Interviewer: A leucine sits just short of the target's C-terminus, on a site formed mostly by strands. The target is a DUF503 domain-containing protein from Chloroflexota, or possibly one domain of it, and the binder is a nanobody, numbered sequentially along its chain.

Target: MYVSGVTIRFSIKWSKSLKDKRSFTNSFKKKLQSKFNISISEIDDIDSIKFAHFGIVTTASSYKIISNRINKIYEYLNKSYLEAEMIKLEKFDLS

Starting nanobody: QVQLVESGGGLVQAGGSLRLSCAASGSIVSLSVVGWYRQAPGKQRELVAAIIFFGSTAYADSVKGRFTISRDNAKNTVYLQMNSLKPGDTAVYYCNLVEFKYGRASRYWGQGTQVTVSS

The predicted pose of the binder on its target:
Amino acid sequence: MYVSGVTIRFSIKWSKSLKDKRSFTNSFKKKLQSKFNISISEIDDIDSIKFAHFGIVTTASSYKIISNRINKIYEYLNKSYLEAEMIKLEKFDLS
Amino acid sequence: QVQLVESGGGLVQAGGSLRLSCAASGSIVSLSVVGWYRQAPGKQRELVAAIIFFGSTAYADSVKGRFTISRDNAKNTVYLQMNSLKPGDTAVYYCNLVEFKYGRASRYWGQGTQVTVSS
């Protein structure tokens, strides 16, 4: 069994309320879950209006499968500019 | 500082059950990824069960249907219920917590608890 993921932090400069932030965070989570078999949650910056910090975790029975999925997620995040500025992106492996 | 205290290991007959506990302090288990690893003598450490955000779980094929990972957020504790134990389950079992801060995953280990399954 393999468990790996990505952490990502956004700066949401246009956000002026928790409602604004939630609009961004809900949209981001929904979009990513629609493309990949993952679990995603905010892992820090919970009370921040201007920042969102996500952990993205996936599991697979083979290293080939999980490695390819993580690489595709990483490529998607690097190619996509969403409504916010990505200020940090890191891979991790729990296996 | 994050600390993990494992308990619940011991000697049990094949077919028996044990429940391992991992009590965490200095970090919040519900915001973390928590896993149970095991290491038998002369073998590499392997991940056997993990509990992820919102309570999603994953298991190694060798323990599926026999082991159950669970979480008590009020006690900040993760459990591994081990049923139908086999001699091949004999190992030191380690709790591992991954904490996320500022785009980093920081990994913490317990000291381990011995599980011995006699035939």

How do they meet?

Designer: That leucine, L94, lies against the binder's V33, V98 and R107. The binder's CDR2 covers the target's I40, S41, I43 and V57, while CDR3 reaches F92 and H53. All structures and binding effects here are computed predictions, and none is a measurement. Each mutant is compared with the parent sequence, meaning the best design so far.

Interviewer: What does F100V+K101Y do in CDR3?

Designer: It is predicted to weaken binding. In the parent, the binder's F100 rests on the target's T7, I43 and F92, while K101 only grazes the target's D44 and H53. The mutant's placement is too uncertain to read contacts from, and the two mutations cannot be judged separately here.

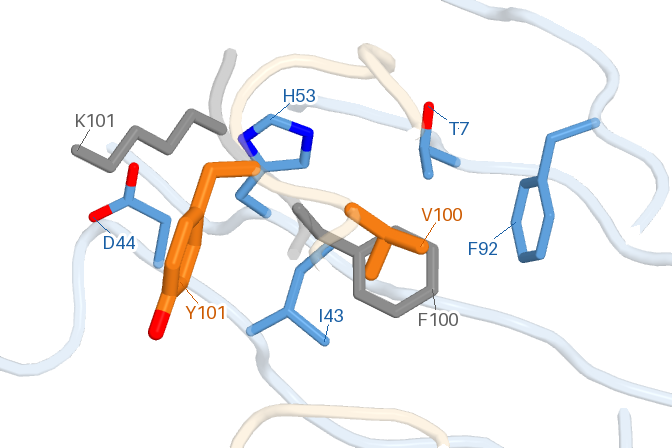
F100V+K101Y near the target's T7, I43, D44, H53 and F92, with old side chains gray, new ones orange and target residues blue. Each close-up shows one of several predicted models, with close polar atoms joined by dashes; the text goes by what most predictions agree on, which may be fewer bonds.

Interviewer: And G55D+A105P, in CDR2 and CDR3?

Designer: This mutant is predicted to bind much more tightly and becomes the parent sequence. The binder's position 55 makes no lasting contact as either residue, and P105 lies on the target's F92 as alanine does. The binder's V33 gains the target's V57, while F54 loses its packing on the target's S41. These contacts hardly explain so large a gain. Proline may stiffen CDR3 in a useful shape, but neither mutation can take the credit alone.

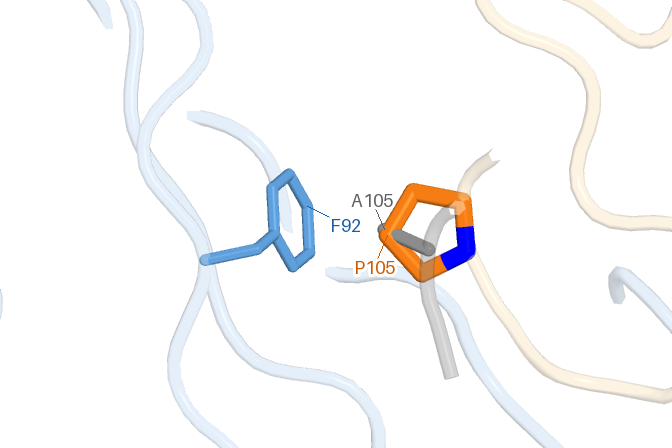
A105P beside the target's F92.

Interviewer: What about R104T+R107H in CDR3?

Designer: The pair is expected to reduce affinity. The binder's position 104 only brushes the target either way. H107 keeps the arginine's packing on the target's L94, but its hydrogen bond goes to the backbone of D93 instead of L94, and the binder's V33 loses the target's V57. Which mutation is responsible stays unclear.

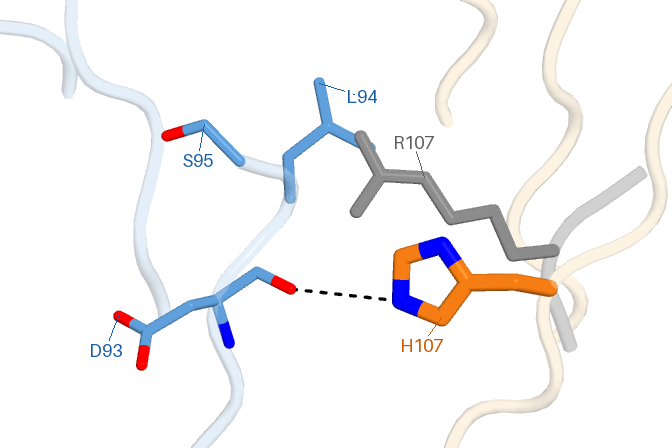
R107H beside the target's D93, L94 and S95.

Interviewer: How does F53R fare in CDR2?

Designer: It is predicted to destabilize the complex greatly. The binder's F53 spreads over the target's S39, I40, S41, I43, G55 and V57. Arginine trades that packing for a hydrogen bond to the I40 backbone. The binder's L31 and F100 pick up the target's G55 and V57 respectively, but P105 loses the target's F92. A charged, flexible side chain is probably a poor cover for this largely nonpolar patch.

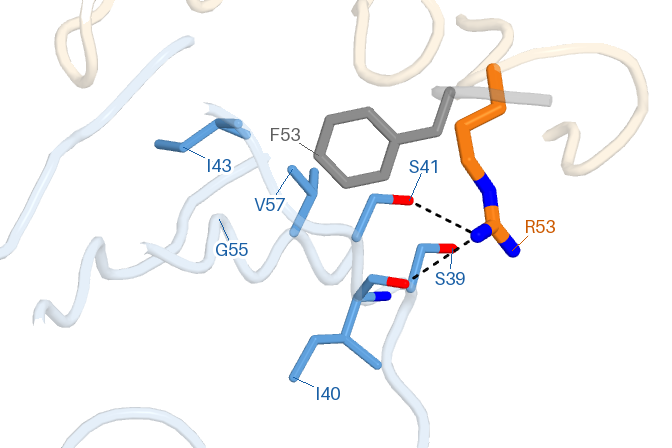
F53R against the target's S39, I40, S41, I43, G55 and V57.

Interviewer: And F53L?

Designer: That mutant is predicted to bind more weakly, though the drop is smaller. Leucine keeps the target's S39, I40 and V57 but misses S41, I43 and G55. The binder's F54 regains the target's S41, while S56 loses a hydrogen bond to the target's S39. Leucine seems to offer suitable chemistry with too little surface.

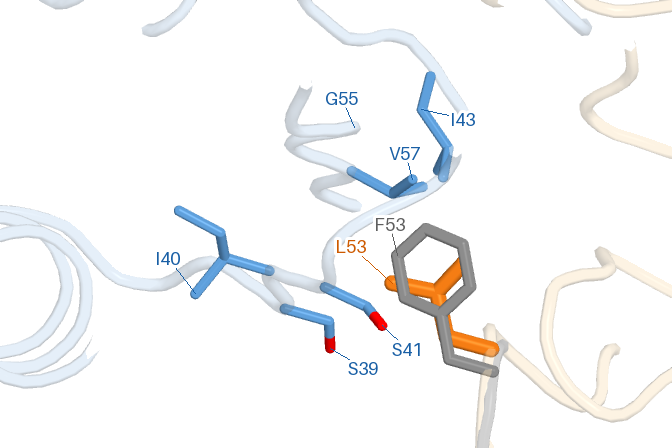
F53L against the target's S39, I40, S41, I43, G55 and V57.

Interviewer: What happens with G103N in CDR3?

Designer: It is far inferior by the score. The binder's glycine only skims the target's T7, I43, D44 and H53, whereas asparagine hydrogen-bonds to H53 and packs against H53 and K88. The added contacts don't explain the loss. The loop may need a backbone shape that glycine adopts easily.

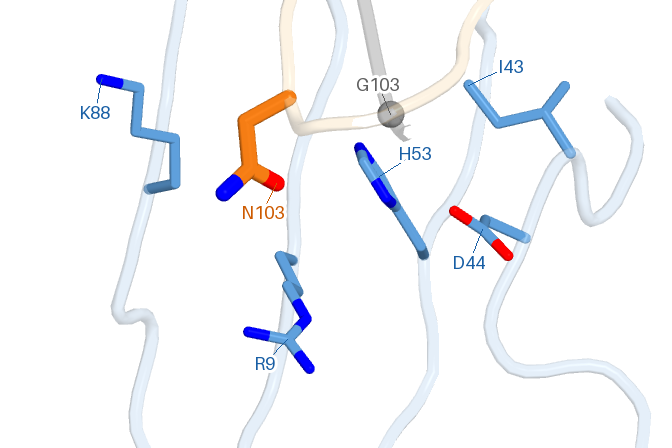
G103N among the target's R9, I43, D44, H53 and K88.

Interviewer: What does F53H+F54Y do to CDR2?

Designer: It is predicted to weaken binding sharply. Of the patch under the binder's F53, histidine keeps only the target's S41, and Y54 loses even the light touch that F54 has there. The smaller, more polar ring at 53 is the likely cause, given the other mutants at that position, though tyrosine may contribute.

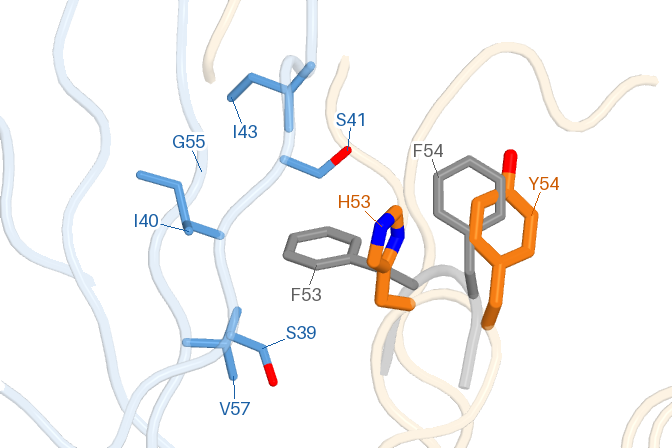
F53H+F54Y near the target's S39, I40, S41, I43, G55 and V57.

Interviewer: And V33T in CDR1?

Designer: A large loss of affinity is expected. The binder's V33 sits against the target's V57 and L94, and with threonine no reliable arrangement of the complex emerges. Threonine has nearly the same shape but swaps a methyl for a hydroxyl, which may be costly between nonpolar side chains.

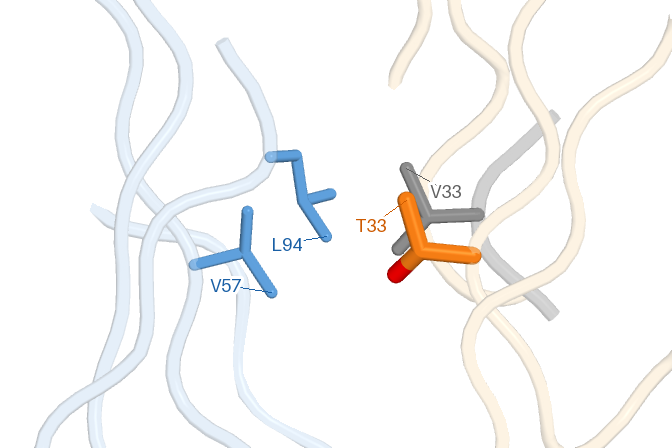
V33T near the target's V57 and L94.

Interviewer: What about F100V by itself?

Designer: It is predicted to bind much more weakly. Valine still touches the target's I43 and F92 but no longer reaches T7. The binder's V33 also loses the target's V57, although R107 gains a hydrogen bond to the backbone of the target's D93. The ring's size appears to matter, beyond its being nonpolar.

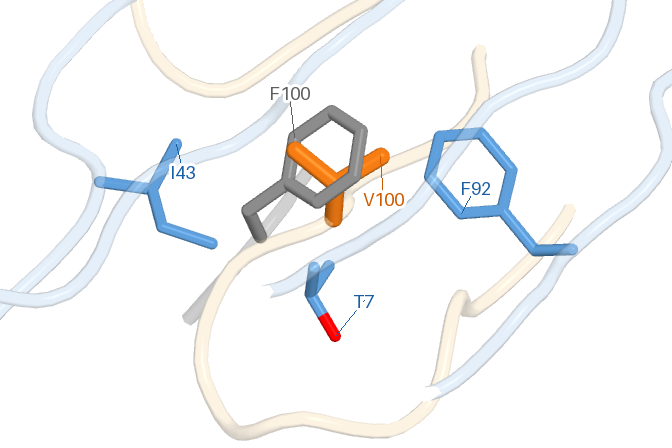
F100V beside the target's T7, I43 and F92.

Interviewer: How does G103D compare?

Designer: It is predicted to destabilize the complex severely. Where the binder's glycine makes only glancing contact, aspartate forms a salt bridge and a backbone hydrogen bond with the target's K88, while V33 loses the target's V57. As with asparagine, attractive polar contacts accompany a loss, which suggests that the loop depends on glycine's small size or flexibility.

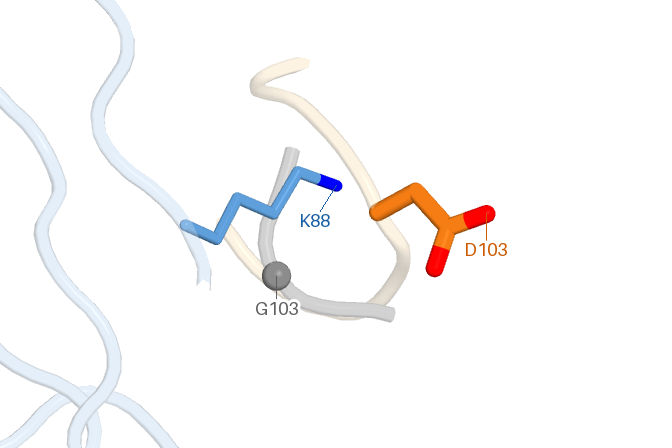
G103D and the target's K88, with the old binder laid onto the new pose.

Interviewer: And Y59F in CDR2?

Designer: Predicted binding is essentially unchanged, so the parent sequence stays. Either ring only grazes the target's M1, and the binder's hydroxyl there seems to add little.

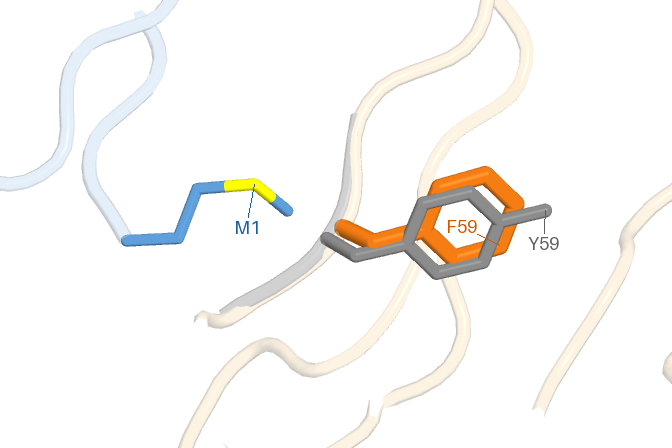
Y59F near the target's M1.

Interviewer: What does F100S do?

Designer: It is expected to reduce affinity greatly. Serine just brushes the target's T7 and I43 and leaves F92 altogether, and the binder's V33 again loses the target's V57. A small polar side chain presumably leaves the ring's space unfilled.

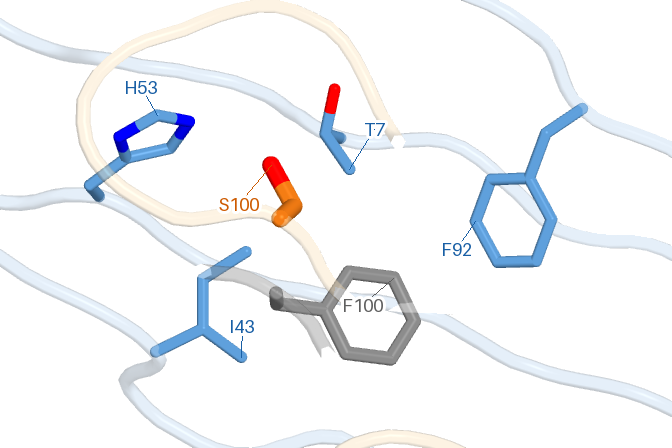
F100S near the target's T7, I43, H53 and F92.

Interviewer: And R107Q in CDR3?

Designer: It is predicted to strengthen binding and is carried forward. Glutamine keeps the packing on the target's L94 but gives up the arginine's hydrogen bond to that backbone, and the binder's V33 comes off L94. The contacts don't account for the gain. Removing a positive charge might help against a lysine-rich target, but the histidine mutant also removes it and, paired with R104T, does not improve.

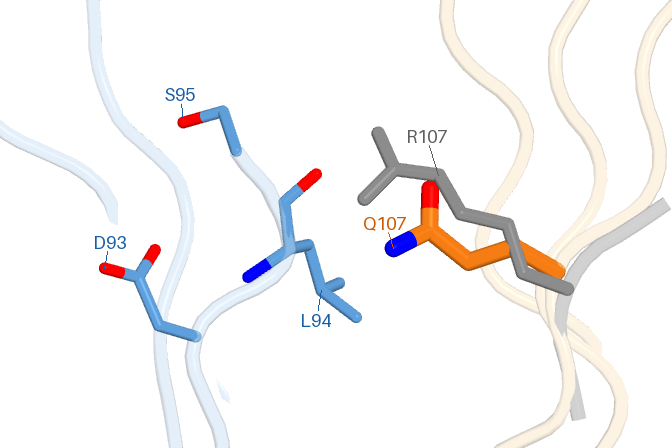
R107Q beside the target's D93, L94 and S95.

Interviewer: How does F53L fare in this new parent sequence?

Designer: Once more it is inferior by the score. Leucine now reaches the target's S39, I40, S41 and V57 but still misses I43 and G55. The binder's V33 shifts from the target's V57 to L94, which P105 also touches. The repeated result supports a need for the broad ring.

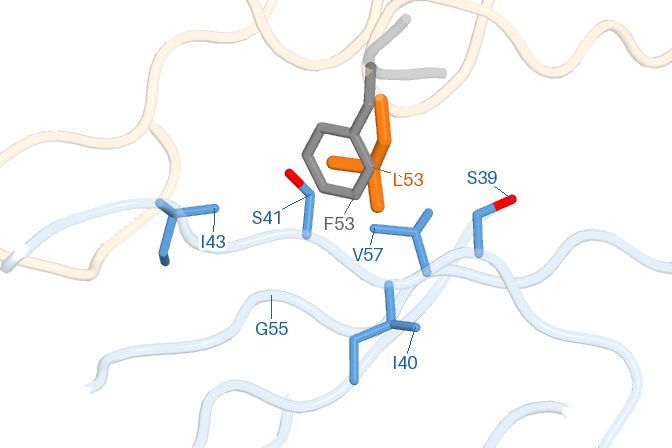
F53L in the Q107 parent, against the target's S39, I40, S41, I43, G55 and V57.

Interviewer: What about I52L in CDR2?

Designer: It is expected to enhance affinity and joins the parent sequence. Leucine keeps the isoleucine's contacts with the target's S39 and V57 and extends to T59. The binder's L47 gains the target's Y2, F54 packs on S41, and the F53 backbone hydrogen-bonds to S39, while the binder's S56 loses its bond to that serine. Moving the branch farther from the backbone may let CDR2 settle better on the strands.

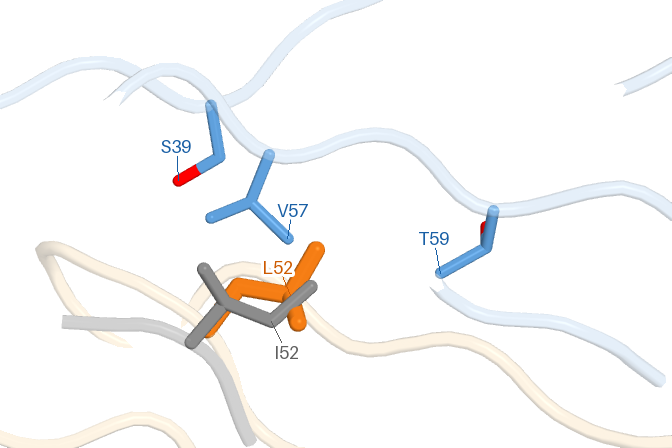
I52L against the target's S39, V57 and T59.

Interviewer: And V33I in CDR1?

Designer: It is about level by the score and is not kept. The binder's valine now only skims the target's V57, and isoleucine packs against it. However, the binder's Y37 loses its packing on the target's S95, L47 loses Y2, and G103 loses a backbone hydrogen bond to H53. Gains and losses plausibly cancel.

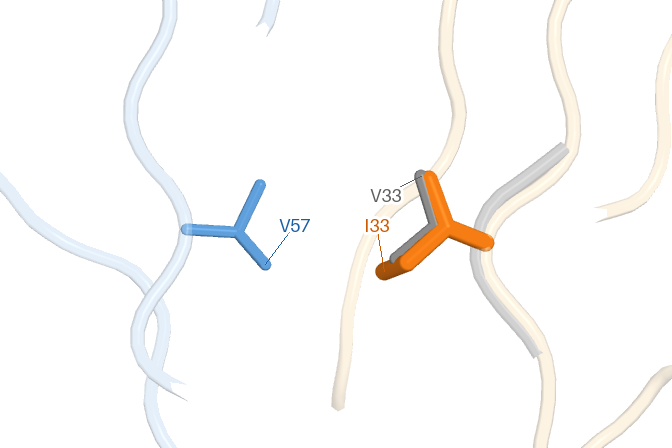
V33I beside the target's V57.

Interviewer: Which design comes out best overall?

Designer: The one carrying I52L+G55D+A105P+R107Q. It is predicted to bind far more tightly than the start, and its interface is modelled with confidence.

Final nanobody: QVQLVESGGGLVQAGGSLRLSCAASGSIVSLSVVGWYRQAPGKQRELVAAILFFDSTAYADSVKGRFTISRDNAKNTVYLQMNSLKPGDTAVYYCNLVEFKYGRPSQYWGQGTQVTVSS

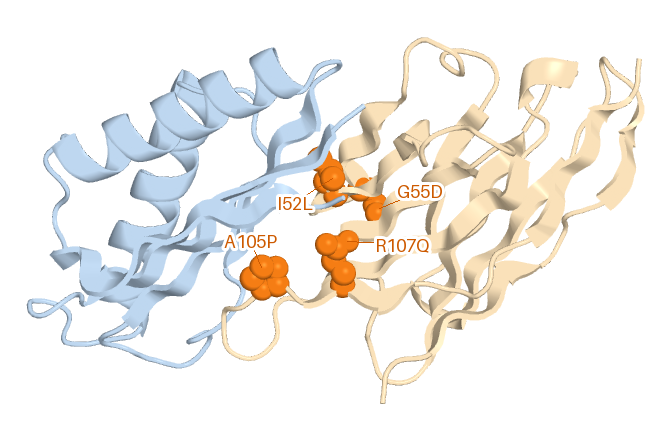
The final complex, with the target pale blue, the binder pale orange and side chains that differ from the start as orange spheres.

Interviewer: So what does this target want from a binder?

Designer: The predictions favor nonpolar coverage of its strands. The binder's F53 spans the target's patch around I40, I43 and V57, F100 rests on I43 and F92, and both positions prefer phenylalanine to every replacement tried. Leucine at the binder's 52 reaches from the target's S39 to T59. Glutamine at 107 lies with V98 on the target's L94, and the framework's L47 and Y37 hold the target's two ends. P105, on the target's F92, and D55 are favored as a pair.

The predictions also favor keeping glycine at the binder's 103 and valine or isoleucine at 33. They argue against smaller or polar side chains at 53 and 100, threonine at 33, and replacing that glycine to gain a hydrogen bond or salt bridge.